User: The target is a flavin reductase from Micromonospora: MPRRHLPMRPAWLCRVCAAQWPCPAARLDLPVEFHGHSVALAFYLAAAMRDAMDDMYRLGGRPDRAAMHARFLGWLSPTRPHRTERH

The starting design is a 71-residue minibinder: LRFRVRSENGEVGIEELAEAAFDALEAGEPIVVDPTAHTATVAGRTFYYEPDFEAAEDLKRLGIPNLEVVQ

Co-folded model of the target and the binder:
Amino acid sequence: MPRRHLPMRPAWLCRVCAAQWPCPAARLDLPVEFHGHSVALAFYLAAAMRDAMDDMYRLGGRPDRAAMHARFLGWLSPTRPHRTERH
Amino acid sequence: LRFRVRSENGEVGIEELAEAAFDALEAGEPIVVDPTAHTATVAGRTFYYEPDFEAAEDLKRLGIPNLEVVQ
Repeated sequence: MPRRHLPMRPAWLCRVCAAQWPCPAARLDLPVEFHGHSVALAFYLAAAMRDAMDDMYRLGGRPDRAAMHARFLGWLSPTRPHRTERH
Repeated sequence: LRFRVRSENGEVGIEELAEAAFDALEAGEPIVVDPTAHTATVAGRTFYYEPDFEAAEDLKRLGIPNLEVVQ
């Protein structure tokens, strides 16, 4: 079975590479798994973020909403169109 | 593969839709998807997404209790 880059709860580390989930590989895999259904992917990650924050609260943590947004949702932002602007 | 939607203020990243969905889930507010209009209304915001083969079944498989698909 191909290894899926899925989160291990409650720590939300990738079970394959131990990076914080969604790891770089998960970020590549998820759009393919959702067949480009961006709305469903957005909702999946929103629910995952809610679950991750709940797990962190239960472990006594105080997750920062902005940091969690960047981690779970921020990578969905369109990268800037490839302009010749590179510095 | 599309990561863009349109809001009242123009084209934005799909992550803004995801943010609104997170807010709706936290607040227990409805998430309303109209597949004919290609809109998602979440947390009081309306987003227009590109035509997508999202079936209501894909959305329902996520187990989101606040999700309503308008026909």

What does the site look like?

Advisor: It is a largely helical surface with a hydrophobic middle and polar edges. The binder's first helix lies along it, placing F22 against target M49, R50, M53 and R65, while binder D23 and E26 form salt bridges with that R65. Target F43 is surrounded by binder L17, A21, I31, L59, I64 and their neighbours. The binder's second helix and the loop before it meet target H37, V39 and A40. All structures and effects on binding here are computed predictions, not measurements.

User: Binder L25, in the first helix, rests against target A46 and A47. Label the L25W variant as gain, loss or neutral for binding.

Advisor: A predicted loss, so the starting design remains the incumbent, the best so far. Tryptophan keeps both alanines and reaches target F43, but binder R2 loses its backbone hydrogen bond to target S38, and binder L62 leaves target F34. The bulky ring may shift how the binder sits.

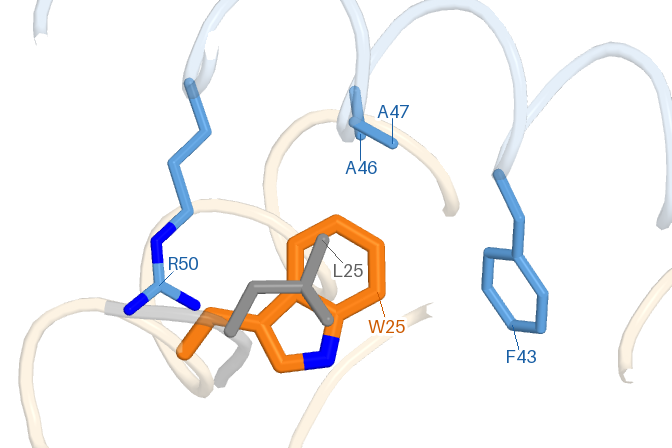
L25W beside target F43, A46, A47 and R50, with the old side chain gray, the new one orange and target residues blue. These views use one predicted model apiece and draw its polar contacts as dashes; a bond that most other predictions lack is treated as absent in the text.

User: The binder's A40, in the second strand, only grazes target F43. Does A40V make the association less stable?

Advisor: No, it is predicted to become more stable, and A40V is carried forward. Valine contacts target V39 and F43, and nearby contacts rearrange, with binder L17 reaching target A42 and binder V33 leaving target F43. The branched side chain probably fills hydrophobic space that alanine leaves open.

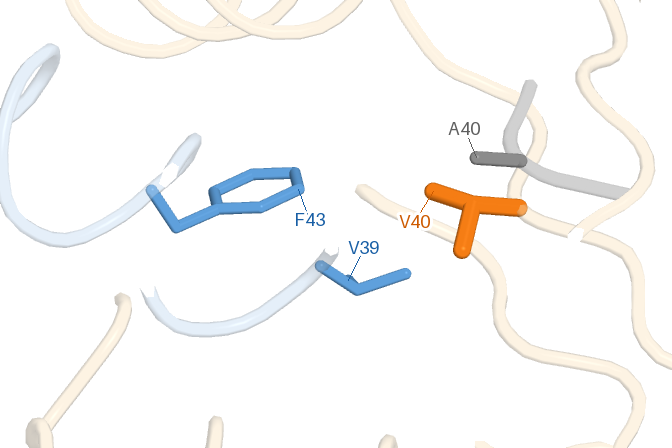
A40V in the binder, with target V39 and F43.

User: Binder F22 touches target M49, R50, M53 and R65, and binder L59, in the second helix, touches target V39 and F43. F22I+L59V: good idea or bad idea?

Advisor: Bad idea; predicted binding drops sharply, and the incumbent stays. Binder I22 reaches only target A46 and M49, while V59 keeps target F43 but loses V39. Both side chains shrink, which likely leaves the interface underfilled, though the cost cannot be assigned to either alone.

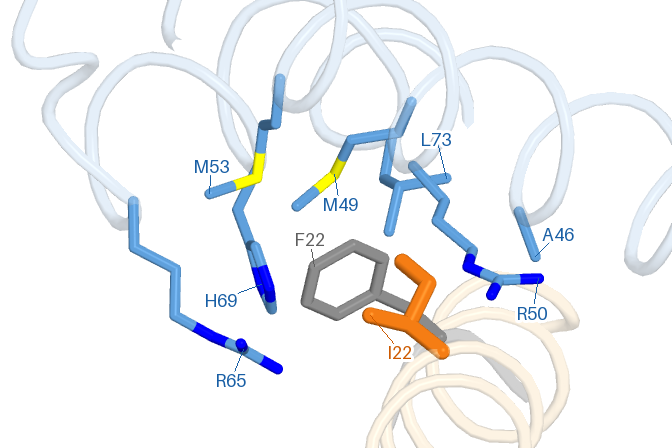
F22I among target A46, M49, R50, M53 and R65.

User: Binder D34, in the first strand, has no lasting contact with the target. Is D34N a gain, a loss or neutral?

Advisor: Neutral in the prediction, and not kept. Asparagine also stays clear of the target, so this charge seems to matter little to the interface.

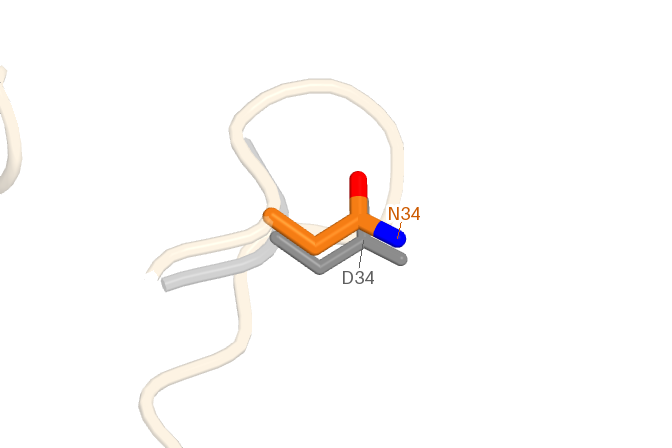
D34N, with no target residue near enough to draw.

User: Binder L62, in the second helix, lies against target A40 and Y44. Does L62Y destabilize the complex?

Advisor: No, modelled stability is about the same, so leucine stays. Tyrosine keeps target Y44 and exchanges target A40 for F34, apparently an even trade of nonpolar contacts.

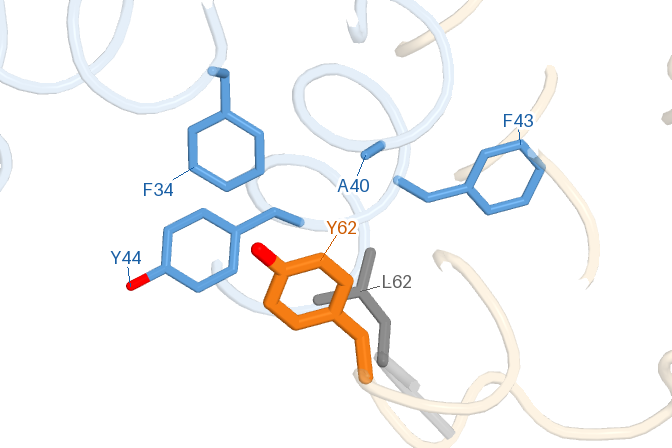
L62Y with target F34, A40, F43 and Y44.

User: Binder I14, in the first helix, meets target S38, L41 and L76. Is I14E a good or bad idea?

Advisor: Neither, really. Predicted binding holds steady, and the incumbent is unchanged. Glutamate keeps target S38 and L76, loses L41, and makes a backbone-to-backbone hydrogen bond with target S77. Its methylene groups may supply enough of isoleucine's packing.

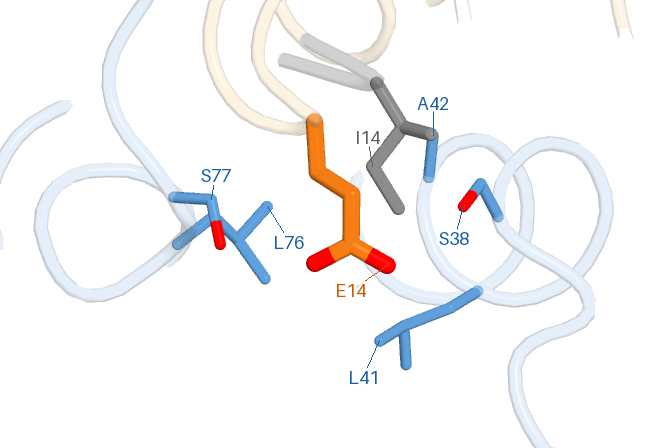
I14E near target S38, L41, L76 and S77.

User: Binder L17, a turn further along, contacts target V39 and A42. How would you label L17Y?

Advisor: A large predicted loss, and it is discarded. Tyrosine touches the same residues, so the contacts do not explain the drop. One possibility is that a rigid ring with a polar hydroxyl fits poorly in this hydrophobic space.

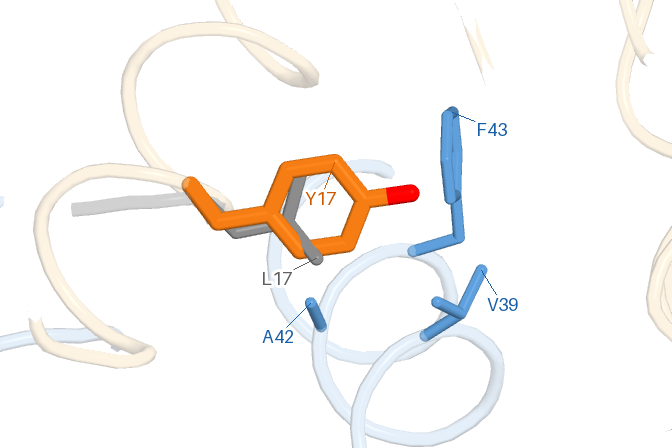
L17Y beside target V39, A42 and F43.

User: Binder L1, at the amino terminus, makes no consistent target contact. Does L1E make the association less stable?

Advisor: No, computed stability is about the same, and the replacement is not kept. Glutamate finds no steady partner either, which probably accounts for the result.

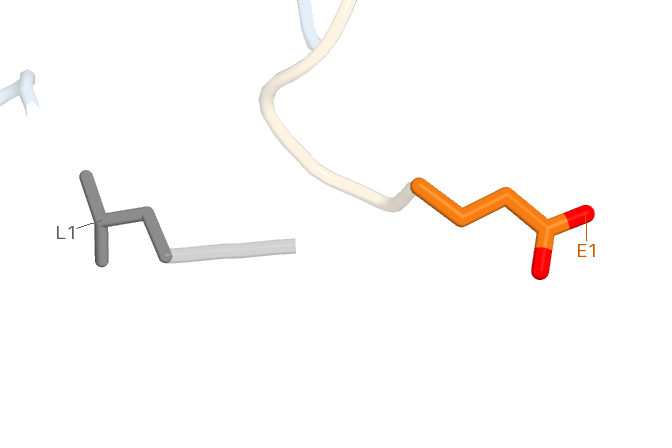
L1E, with the old binder laid onto the new pose and no target residue close enough to draw.

User: Binder F53, in the loop before the second helix, just brushes target G36. F53E: good idea or bad idea?

Advisor: Good idea; predicted affinity rises, and the incumbent becomes A40V+F53E. Glutamate lies along target G36, H37 and S38, and hydrogen bonds to both the backbone and the side chain of S38. A carboxylate can accept hydrogen bonds that a phenyl ring cannot, which likely suits this polar edge.

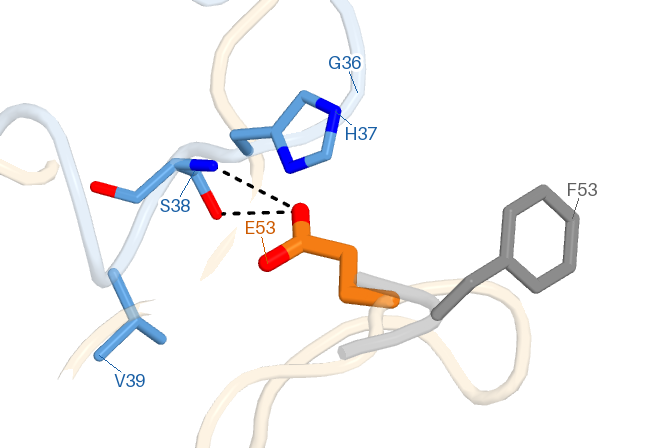
F53E with target G36, H37, S38 and V39.

User: Binder E15, in the first helix, touches target L73 and S77 and hydrogen bonds to that serine. Gain, loss or neutral for E15G?

Advisor: Neutral, as modelled, so glutamate stays. Glycine only skims target L76, while binder E19 gains a hydrogen bond to target H69. The bond to S77 may be worth little, or the new one may offset its loss.

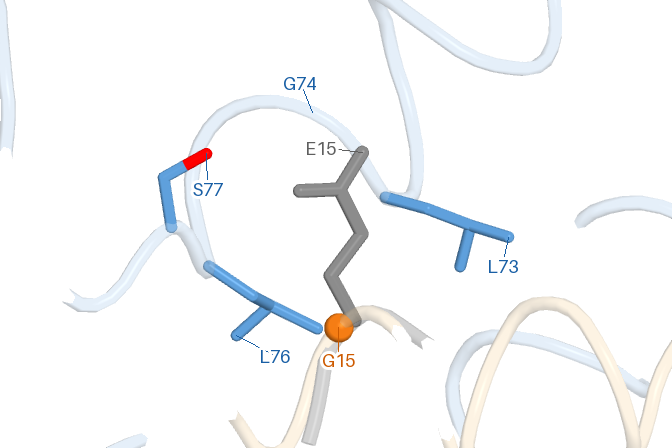
E15G near target L73, G74, L76 and S77.

User: Back to binder L17, against target V39 and A42. Does L17I weaken the association?

Advisor: No, it is predicted to be about as stable, and the incumbent stands. Isoleucine keeps target A42 and contacts F43 in place of V39. An aliphatic side chain of leucine's size seems to fit where tyrosine does not.

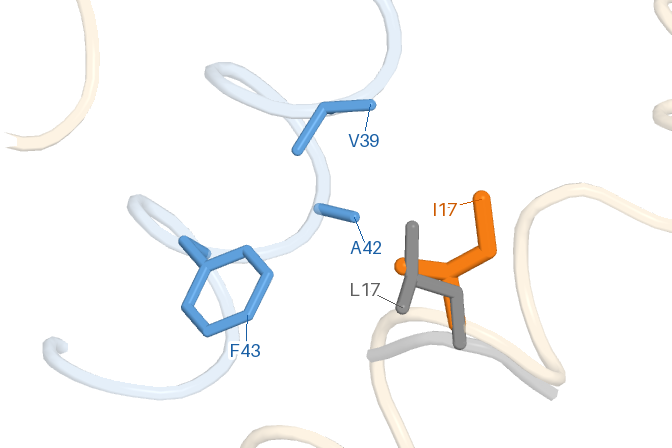
L17I beside target V39, A42 and F43.

User: Binder D23, in the first helix, has a salt bridge with target R65. Is D23T good or bad for binding?

Advisor: Neither; computed binding holds steady, and aspartate is retained. Threonine has no regular target contact, and binder F22 also loses touch with target R65. The bridge appears dispensable, perhaps because water competes well for these charges.

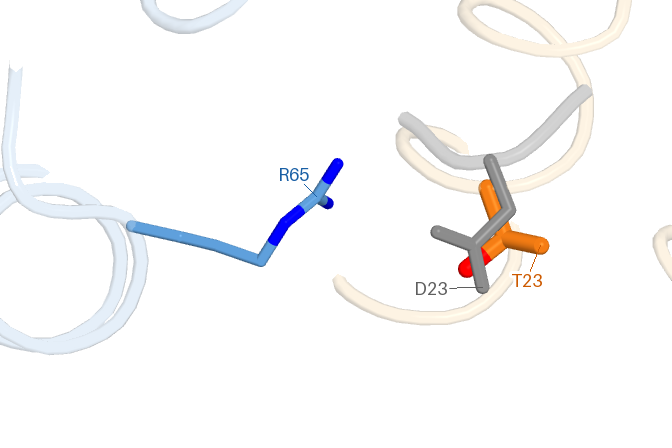
D23T with target R65.

User: Binder A21, in the first helix, and I64, in a loop, both touch target F43. Which label fits A21I+I64Y?

Advisor: A predicted loss, so neither is carried forward. Both new residues still meet target F43, and I21 adds target A42 and A46. However, binder V40 loses target F43, binder L25 loses target A46, and binder L62 loses target Y44. The added bulk may displace neighbours, outweighing a new salt bridge from binder E26 to target R50. The effects of the two replacements cannot be separated.

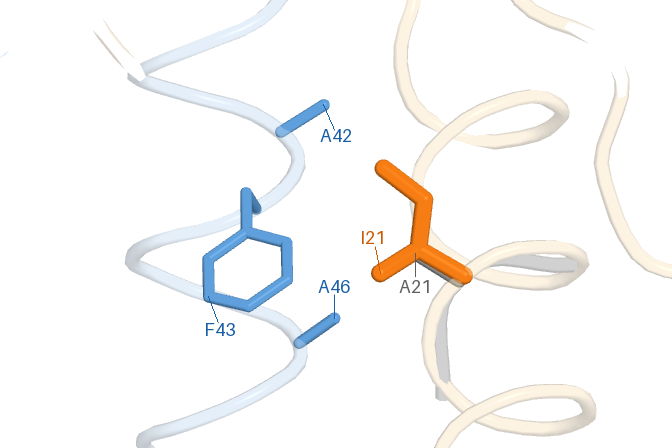
A21I with target A42, F43 and A46.

User: Binder E15 still touches target L73 and hydrogen bonds to target S77. Does E15R make the complex less stable?

Advisor: No, expected stability is about the same, and the incumbent stays. Arginine runs along target L73, G74 and L76 and hydrogen bonds to the G74 backbone. Tolerance of a reversed charge suggests that charge is not decisive here.

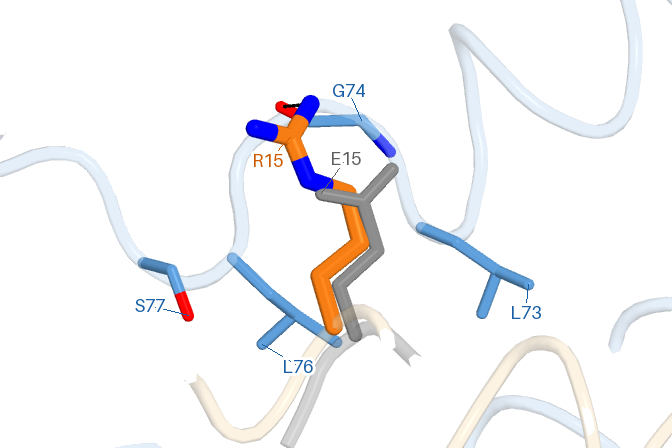
E15R near target L73, G74, L76 and S77.

User: Binder E19, in the same helix, leans on target H69. E19H: good idea or bad idea?

Advisor: Neither, really. Predicted binding hardly moves, and it is not adopted. Histidine hydrogen bonds to target H69 and reaches L73, while binder F22 loses target R65. These changes may roughly cancel.

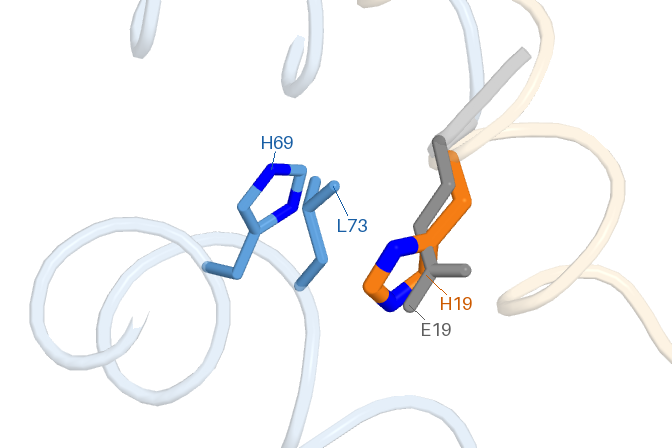
E19H with target H69 and L73.

User: L17A shortens the binder leucine that meets target V39 and A42. Gain, loss or neutral?

Advisor: Neutral by prediction, so leucine remains. Alanine makes no sustained target contact, but binder I14 picks up target S38 and A42, which may compensate. Taken with L17I and L17Y, this suggests the position tolerates lost volume much better than a large polar ring.

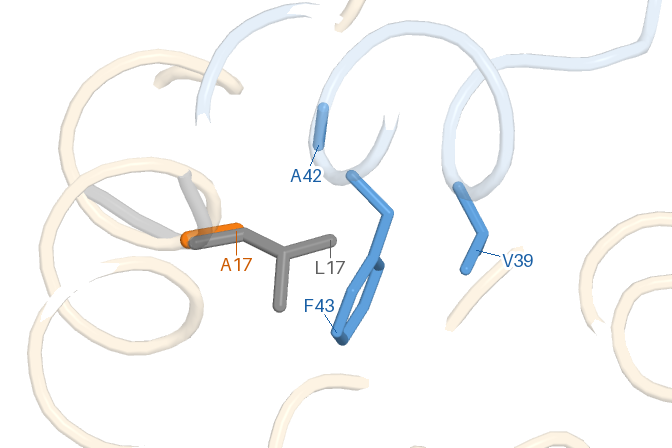
L17A beside target V39, A42 and F43.

User: E15V replaces the binder glutamate that contacts target L73 and S77. Is the association less stable?

Advisor: No, modelled stability is much the same, and nothing is carried forward. Valine sits against target L76 and S77 without the hydrogen bond. With glycine and arginine also tolerated, this position seems to ask little of its side chain.

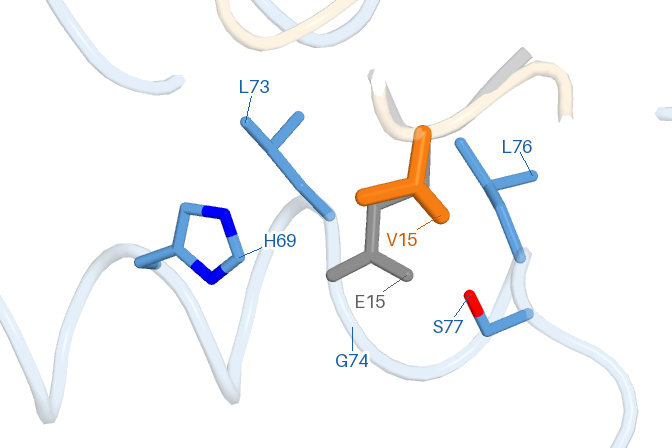
E15V among target H69, L73, G74, L76 and S77.

User: Binder I31, in the first strand, touches target F43. Is I31V a good or bad idea?

Advisor: Neither; predicted binding holds, and isoleucine stays. Valine still reaches target F43, so the missing methyl group probably contributes little.

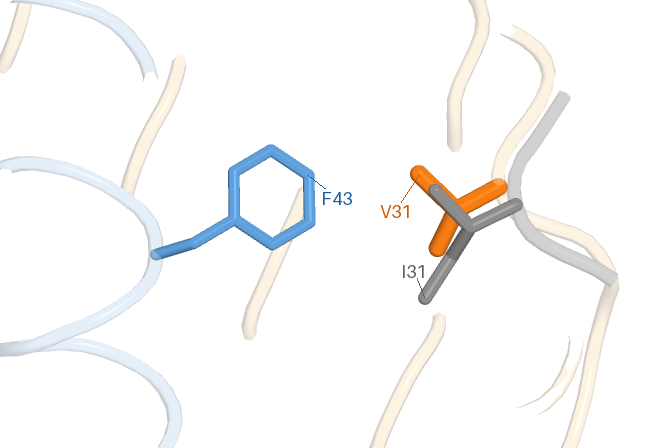
I31V with target F43.

User: In the incumbent, binder L1 lies against target P31, V32 and H35, while binder V12, in a loop, has no stable contact. How would you label L1S+V12D?

Advisor: A predicted gain, and both replacements join the incumbent. Binder S1 only grazes target P31, and D12 only grazes target S77. Binder V5 and I14 gain contact with target S38, and binder E15 hydrogen bonds to target H69, while binder F3 leaves target F34 and S38 and binder I14 leaves target L41. The polar residues may let this end of the binder settle differently, but their own contacts do not explain the gain, and neither can be credited alone.

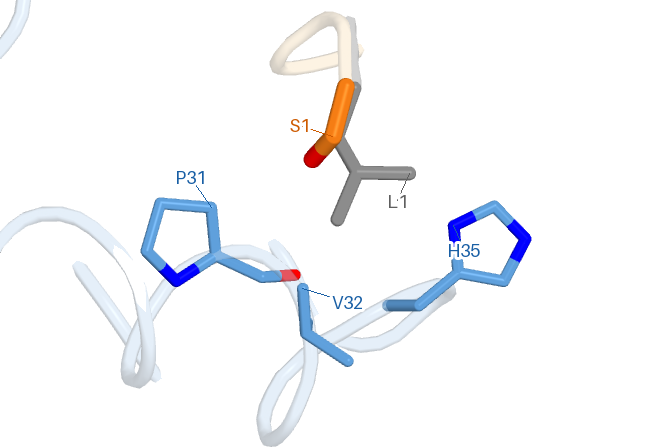
L1S near target P31, V32 and H35.

User: Which design is best overall?

Advisor: L1S+V12D+A40V+F53E, which is predicted to bind far better than the start and has a confidently modelled interface. Its sequence is: SRFRVRSENGEDGIEELAEAAFDALEAGEPIVVDPTAHTVTVAGRTFYYEPDEEAAEDLKRLGIPNLEVVQ

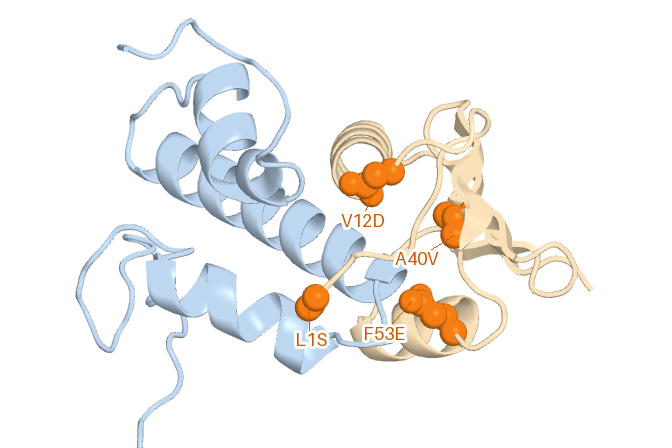
The whole final complex, with the target pale blue, the binder pale orange and the side chains that differ from the start as orange spheres.

User: What does this target want from a binder?

Advisor: The predictions favor closely fitted hydrophobic side chains around target V39 and F43: valine over alanine at binder position 40, alongside binder L17, A21, I31, L59 and I64. They favor leucine over tryptophan at binder 25, against target A46 and A47. They also favor keeping binder F22, across target M49, R50 and M53, together with L59, since shrinking both is very costly.

At the polar edge, they favor glutamate over phenylalanine at binder 53, where it hydrogen bonds to target S38, and serine at binder 1 combined with aspartate at 12. Binder 15 is permissive, and 14, 19, 23, 31 and 62 each tolerate the replacement tried, so a new hydrogen bond or a lost salt bridge need not change predicted binding.

Besides shrinking F22 and L59 together, the thing to avoid is excess bulk over the hydrophobic middle. Tyrosine at binder 17, tryptophan at 25, and isoleucine at 21 paired with tyrosine at 64 all lower predicted binding, even where the new side chain touches more of the target.